Mutations in an antibody Fv against ATP synthase subunit F

The target is subunit F of the A-type ATP synthase from Methanomicrobia, or possibly one domain of it. Its site combines a strand, neighbouring helices and loops, and mixes charged side chains with hydrophobic patches.

Target sequence: MSSMKMAVIGDSDTVSGFRLGGVTRSYVVKVADPIDGVLKELIADEMVGVIAVTERLADANRSAIDEANKNKKGVTPILVEIPDKSGPIAREVDPLKALIKSAIGVEI

Starting design: VH: QVQLQQSGPRLVRPSQTLSLTCAISGDSASSSYSYRSWIRQSPSRGLEWLGRTNPFFSGNDDYAVSVKSRITVNPDTSRNQFTLQLNSVTPEDTALYYCARGGSHIGGIPGLFDYWGQGTLVTVSS VL: QSALTQPASVSGSPGQSITISCTGTSSDIEGQNDVSWYQQHPDKAPKVLLYEVSERPSGVSSRFSGSKSGNTASLTISGLQAEDQADYHCSSLAIDLEVVFGGGTKLTVL

Co-folded model of the target and the binder:
Amino acid sequence: MSSMKMAVIGDSDTVSGFRLGGVTRSYVVKVADPIDGVLKELIADEMVGVIAVTERLADANRSAIDEANKNKKGVTPILVEIPDKSGPIAREVDPLKALIKSAIGVEI
Amino acid sequence: QVQLQQSGPRLVRPSQTLSLTCAISGDSASSSYSYRSWIRQSPSRGLEWLGRTNPFFSGNDDYAVSVKSRITVNPDTSRNQFTLQLNSVTPEDTALYYCARGGSHIGGIPGLFDYWGQGTLVTVSS
Amino acid sequence: QSALTQPASVSGSPGQSITISCTGTSSDIEGQNDVSWYQQHPDKAPKVLLYEVSERPSGVSSRFSGSKSGNTASLTISGLQAEDQADYHCSSLAIDLEVVFGGGTKLTVL
Repeated sequence: MSSMKMAVIGDSDTVSGFRLGGVTRSYVVKVADPIDGVLKELIADEMVGVIAVTERLADANRSAIDEANKNKKGVTPILVEIPDKSGPIAREVDPLKALIKSAIGVEI
Repeated sequence: QVQLQQSGPRLVRPSQTLSLTCAISGDSASSSYSYRSWIRQSPSRGLEWLGRTNPFFSGNDDYAVSVKSRITVNPDTSRNQFTLQLNSVTPEDTALYYCARGGSHIGGIPGLFDYWGQGTLVTVSS
Repeated sequence: QSALTQPASVSGSPGQSITISCTGTSSDIEGQNDVSWYQQHPDKAPKVLLYEVSERPSGVSSRFSGSKSGNTASLTISGLQAEDQADYHCSSLAIDLEVVFGGGTKLTVL
């Protein structure tokens, strides 16, 4: 079995790091850019085993990520979400705020 | 079949701007995520990459150091075209100019040129 | 400014195998997997033979194979045919995203 390839979708710094590691399938994108077309192309590439997407891009493109996982033929490619240089995103805080609001009726 | 068709002048005077256009046909707009590049070949048949653009992802324009101060590669997605502008040309810019595009199934590889135009021989002379 | 070094010419007889080398720096070849090879017949645009060192696009004969060791990439053509007479160019994508080509190799089939 031939080894599978990795692709990376992220900010310029993240992509540069992966290219130093030998990853050639690389996409420098901004958070405002839709990635559904890139994901569709990568899902169809039988040589691709892993698609790494930075967390902020994945959150901005959640429906595209879900669609890509739904449409792939098998277990591969595996979509993984990786941190970018901007640090963790605050999405865990939003569920806590919603729980507090529902529990005591105070909006924070 | 993806085809690249070049157009532009074949004679340019020193100090003027060289402008070439590459028109892409035979692909769908949704499959156009690959890089668009310009490459030239000198009389010694040396290939020289000049620059690239990505029509869908801003901030992905890269230019060869040798021409970086004088070059622009511009996409025109409405016509499925892209252009080369090379300012302040000299006789050393005389070359056979090619446009090129990456493959649709591996469009994220910036250094791969799957599809090439027919070539335009540009002479820079007074 | 770095360039990839190829022999100016190589020759072989029909049915034999030949190898064309492409030597660069660690930033051009050793540290990069984005090495490509192109075939160019007279008065024609180049045509990609290999990418990512050794991957063949659909429609390229398995007679063309590629490898890399240290700062040298190699194109091997087995079972030489008259139609293989052409110029061959290597390229790499350097760390700074600049594309660098070799000087080209003229293959003569005797």

Binder residues are marked HC (heavy chain) or LC (light chain), and unmarked residues belong to the target. Numbering is sequential along each chain. All structures and binding changes here are computed, with nothing measured in the lab.

At the start, HC Phe57 rests against target Tyr27, Val29, Asp33 and Val38, while HC Asn60 and HC Gly108 hydrogen-bond to the strand from Ser26 to Val28. LC Asp34, LC Leu93 and LC Leu97 gather around target Arg19, and LC Glu52 pairs with Arg25.

Round 1 introduces LC p.Gly31Asn into CDR-L1, and predicted binding improves. The glycine only brushes target Leu20, whereas the asparagine brushes Arg19 as well. Such faint contacts do not really explain the gain. The mutation enters the working design.

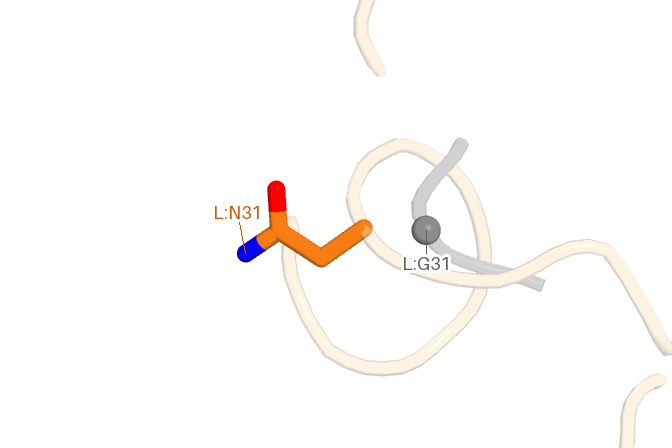
LC p.Gly31Asn, with the old side chain gray and the new one orange; target residues, blue in close-ups, are too distant to appear here. Dashes in these pictures mark polar contacts in a single prediction; the discussion ignores those that don't recur across predictions.

In round 2, as a result of LC p.Ala94Leu in CDR-L3, predicted affinity decreases. Both residues merely graze target Arg19, so the leucine adds hydrophobic bulk without finding a new partner. The contacts offer no clearer cause, and the alanine stays.

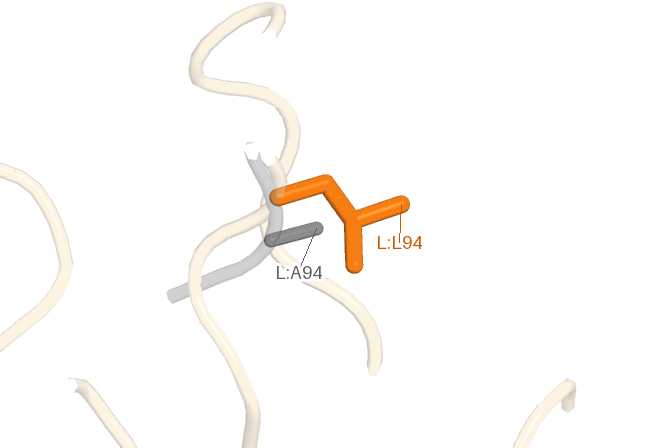
LC p.Ala94Leu, with no target residue near enough to draw.

Round 3 pairs HC p.Phe57Arg with HC p.Ser58Thr in CDR-H2, and for modelled binding the pair is highly detrimental. In the working design, the phenylalanine lies against target Val29, Asp33 and Val38, and the serine lightly touches Lys30 and Asp33. The variant cannot be placed reliably on the target. A charged arginine probably suits the two valines poorly, though the threonine may share the blame. Neither is kept.

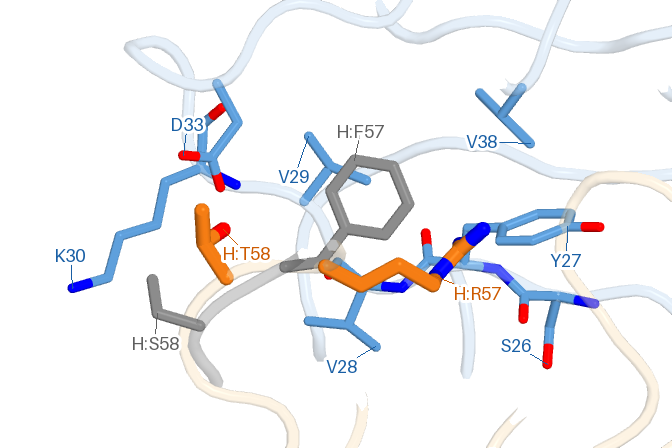
HC p.Phe57Arg and HC p.Ser58Thr laid onto the earlier pose, with target Ser26 to Lys30, Asp33 and Val38.

When round 4 introduces HC p.Ser58Ala alone, binding is predicted to weaken. The serine's light contacts with target Lys30 and Asp33 disappear, the binder shifts, and LC Glu52 loses a salt bridge to Lys5. A hydroxyl may suit this charged loop better than a bare methyl group does. The serine stays.

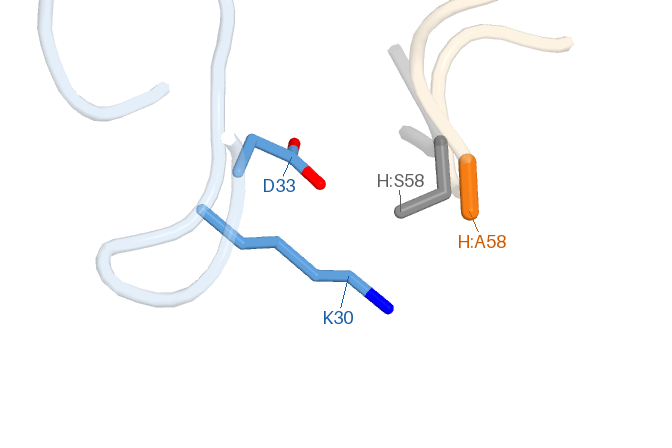
HC p.Ser58Ala beside target Lys30 and Asp33.

In round 5, as a result of HC p.Ser58Val and LC p.Glu52Lys, computed affinity falls sharply. The CDR-L2 glutamate forms salt bridges with target Lys5 and Arg25 and a hydrogen bond with Thr24, whereas the variant has no dependable binding geometry. A lysine would plausibly repel those positive neighbours, but its effect cannot be separated from the loss of the HC Ser58 hydroxyl. Both mutations are dropped.

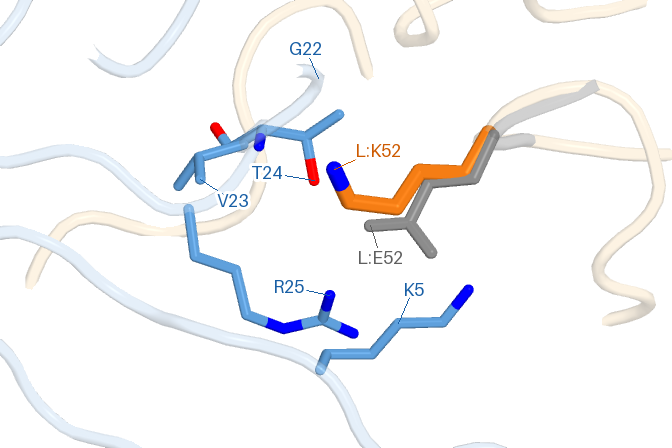
LC p.Glu52Lys laid onto the earlier pose, with target Lys5 and Gly22 to Arg25.

As far as predicted binding goes, round 6, HC p.Phe57Met with HC p.Gly108Leu, is strongly detrimental. The methionine puts a flexible chain in place of the ring lying on target Val29 and Val38. The leucine replaces a CDR-H3 glycine whose backbone hydrogen-bonds to Ser26 and Tyr27, and it may crowd that close approach. Either could explain why no convincing complex emerges, and the working design is unchanged.

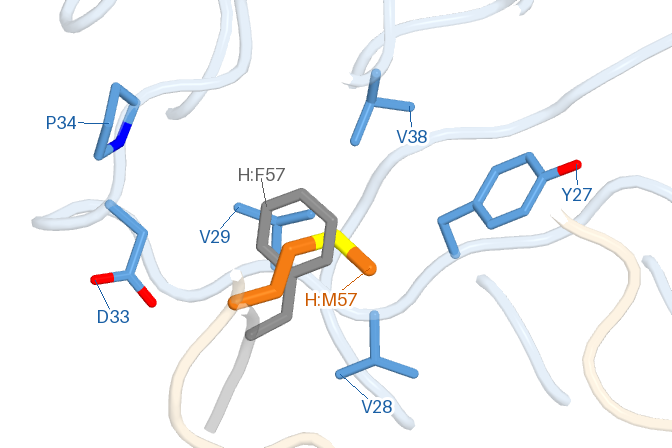
HC p.Phe57Met with target Tyr27 to Val29, Asp33, Pro34 and Val38.

Round 7 introduces HC p.Pro110Asn and LC p.Asn31Gly, which reverses round 1, and modelled binding improves. The proline skims target Thr24 and Ser26, while its replacement has no stable contact. LC position 31 keeps its faint contacts with Arg19 and Leu20. The larger change is a shift in pose: the backbone hydrogen bond to Ser26 passes from HC Gly108 to HC Ile109, which now rests on Ser26 and leaves Arg25. LC Glu52 also loses its hydrogen bond to Thr24. Removing the rigid proline may let CDR-H3 align differently along the strand, although neither mutation is tested alone here. Both are carried forward.

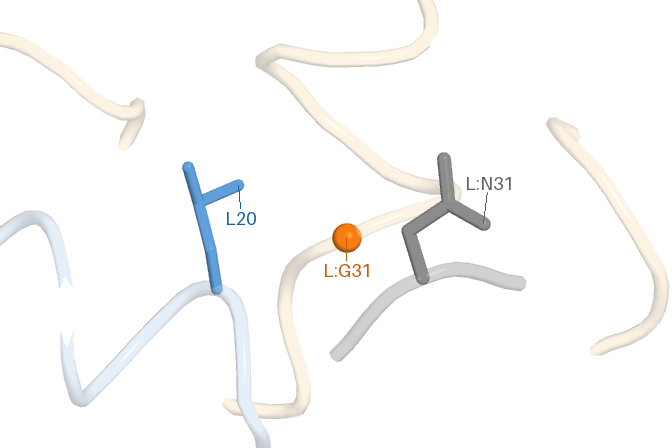
LC p.Asn31Gly near target Leu20.

In round 8, as a result of HC p.Gly59Gln and LC p.Glu30Gly, predicted affinity increases. HC Gly59 only grazes target Lys30, whereas the glutamine makes a backbone hydrogen bond to it. LC position 30 has no lasting contact before or after, yet the light chain gains interactions with Arg19: LC Gln32 leans on it, and the backbones of LC Leu93 and LC Ala94 hydrogen-bond to it. LC Asp34 loses its packing there but keeps its salt bridge, and HC Ile109 gives up a hydrogen bond to Ser26 while staying paired with its backbone. The gain could come from either chain, and both mutations join the working design.

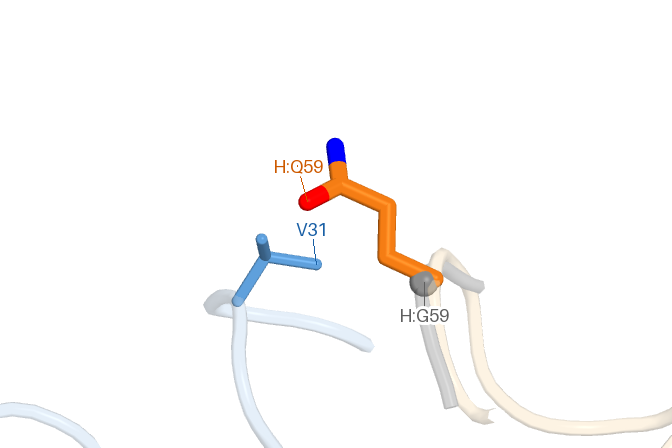
HC p.Gly59Gln near target Val31.

For predicted binding, HC p.Phe57Leu in round 9 is detrimental. The leucine still meets target Asp33 but no longer packs against Val29 or Val38. Elsewhere, HC Asp62 loses its salt bridge to Lys30, HC Ile109 its contact with Val28, and LC Leu97 its contact with Ser12. Hydrophobicity alone seems insufficient without the ring's reach and flat face, so the phenylalanine stays.

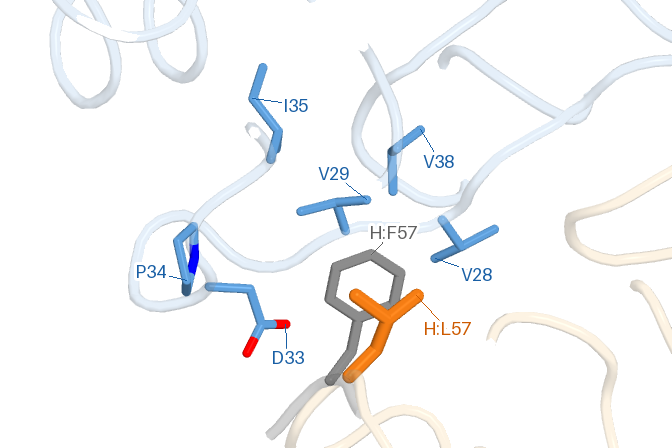
HC p.Phe57Leu with target Val28, Val29, Asp33 to Ile35 and Val38.

When round 10 introduces HC p.Asn60Ile and LC p.Asp34Trp, binding is expected to weaken greatly. The asparagine hydrogen-bonds to the backbone of target Val28, and the aspartate pairs with Arg19. Isoleucine has no polar side chain and tryptophan no negative charge, so either loss could be why the variant finds no settled position. Neither is kept.

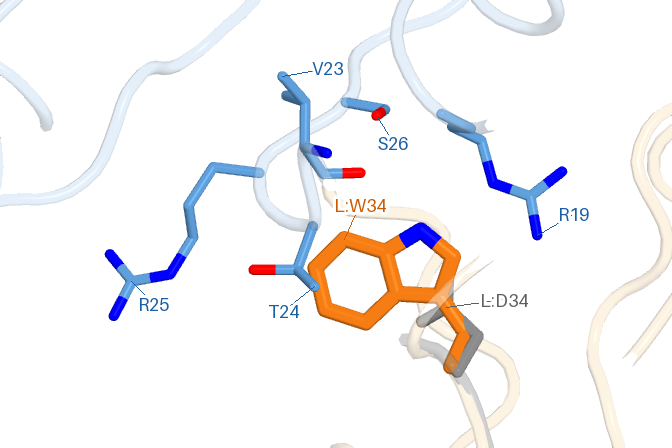
LC p.Asp34Trp laid onto the earlier pose, with target Arg19 and Val23 to Ser26.

In round 11, as a result of HC p.Phe57Glu alone, modelled affinity drops steeply. The ring's packing on target Val29, Asp33 and Val38 gives way to an uncertain placement of the whole binder. A carboxylate is probably costly to bury against valines and is likely repelled by Asp33, which would explain why it fares worse than leucine. The mutation is discarded.

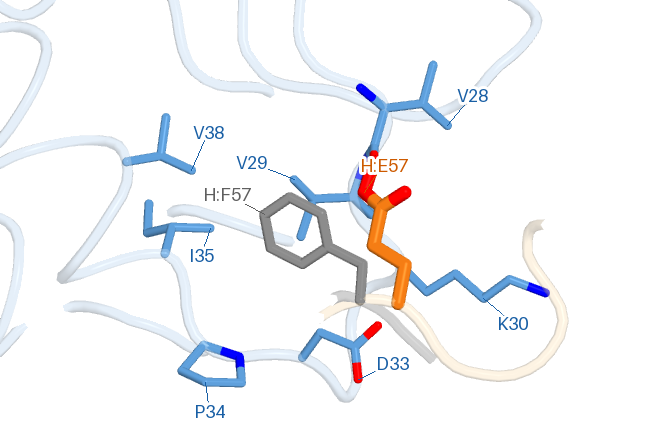
HC p.Phe57Glu with target Val28 to Lys30, Asp33 to Ile35 and Val38.

As far as computed binding goes, LC p.Leu97Thr in round 12 is severely detrimental. The leucine sits against target Ser12 and Arg19, while the threonine variant yields no trustworthy complex. Arginine has a long nonpolar stem, and a shorter, more polar side chain may cover it poorly. The leucine stays.

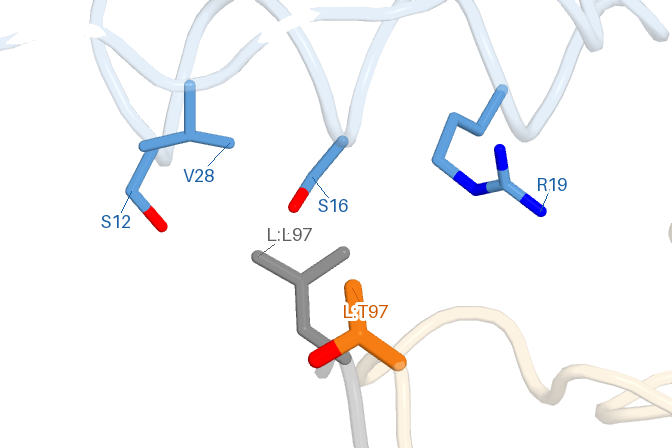
LC p.Leu97Thr with target Ser12, Ser16, Arg19 and Val28.

Round 13 introduces LC p.Asn33Val and LC p.Leu93Gly, and predicted binding weakens drastically. The asparagine only skims target Gly22 and Thr24, while the leucine both presses on Arg19 and bonds to it through the backbone. Glycine would remove that packing and could loosen CDR-L3, though the valine may also contribute. The variant's placement is unresolved, and both mutations are dropped.

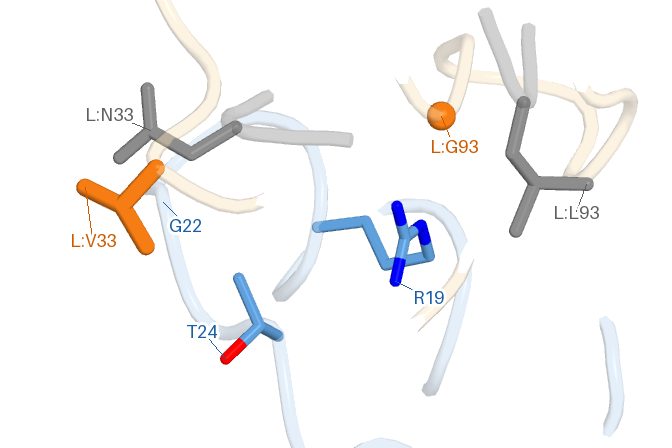
LC p.Asn33Val and LC p.Leu93Gly with target Arg19, Gly22 and Thr24.

In round 14, as a result of HC p.Gly108Met and LC p.Leu93Tyr, expected affinity decreases greatly. The glycine now lightly touches target Ser26 and Tyr27, and the leucine lies against Arg19. Both replacements are larger and may crowd the interface, but with no reliable model of the complex, neither can be singled out. The working design keeps its residues.

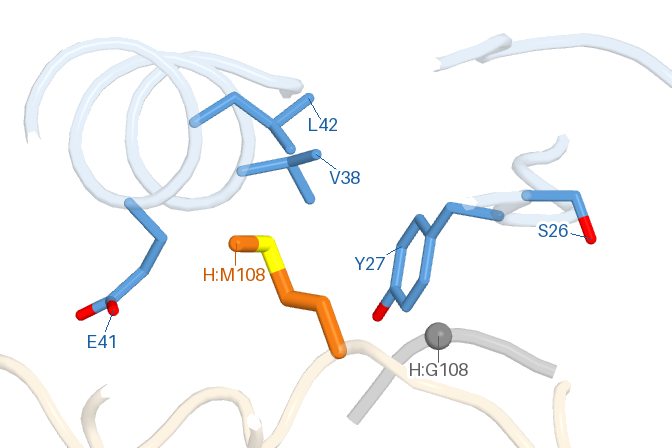
HC p.Gly108Met with target Ser26, Tyr27, Val38, Glu41 and Leu42.

For predicted binding, HC p.Ser30Val in round 15 is neutral. Neither residue at this CDR-H1 position makes a persistent contact with the target, which fits the lack of a clear change. The serine is retained.

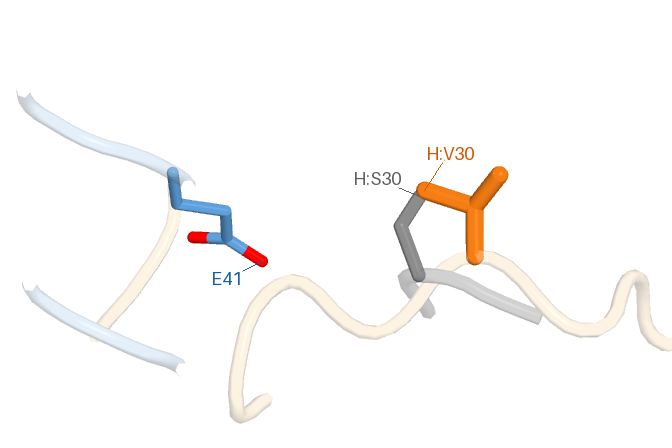
HC p.Ser30Val with target Glu41.

The best design overall is the working design from round 8, which is predicted to bind far better than the start and has a confidently modelled interface. It carries HC p.Gly59Gln, HC p.Pro110Asn and LC p.Glu30Gly, with LC position 31 back at glycine.

Final design: VH: QVQLQQSGPRLVRPSQTLSLTCAISGDSASSSYSYRSWIRQSPSRGLEWLGRTNPFFSQNDDYAVSVKSRITVNPDTSRNQFTLQLNSVTPEDTALYYCARGGSHIGGINGLFDYWGQGTLVTVSS VL: QSALTQPASVSGSPGQSITISCTGTSSDIGGQNDVSWYQQHPDKAPKVLLYEVSERPSGVSSRFSGSKSGNTASLTISGLQAEDQADYHCSSLAIDLEVVFGGGTKLTVL

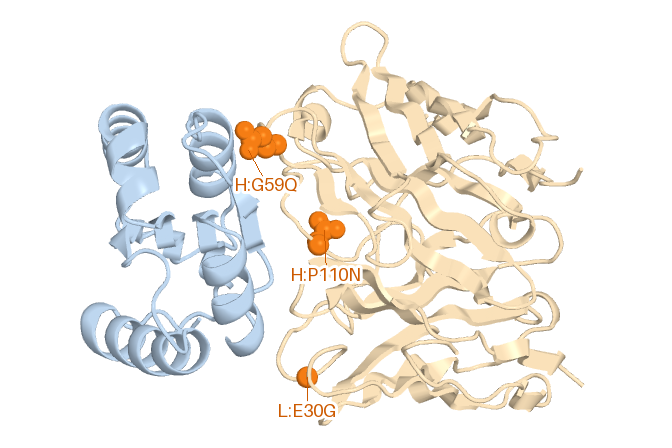
The whole final complex, with the target pale blue, the binder pale orange and the side chains that differ from the start as orange spheres.

The predictions favor a binder that holds the target's valine patch, its strand and Arg19 together. At Val29 and Val38, they prefer the aromatic ring of HC Phe57 to a smaller or charged side chain. Polar residues suit the adjacent loop and strand: in the final model, HC Ser58 bonds to Asp33, HC Gln59 and HC Asp62 engage Lys30, and HC Asn60 bonds to the Val28 backbone. HC Ile109 pairs with the Ser26 backbone, flanked by the small HC Gly108 and by HC Asn110 in place of proline.

Around target Arg19, the predictions favor a negative charge at LC Asp34, aliphatic packing from LC Leu93, LC Ile95 and LC Leu97, and backbone hydrogen bonds from CDR-L3. Single mutations argue against losing the HC Phe57 ring or the HC Ser58 hydroxyl, enlarging LC Ala94 to leucine, or making LC Leu97 short and polar. Paired mutations argue, less certainly, against a positive charge at LC position 52, bulk at HC position 108, hydrophobic replacements for HC Asn60 or LC Asp34, and a much smaller or larger residue at LC position 93.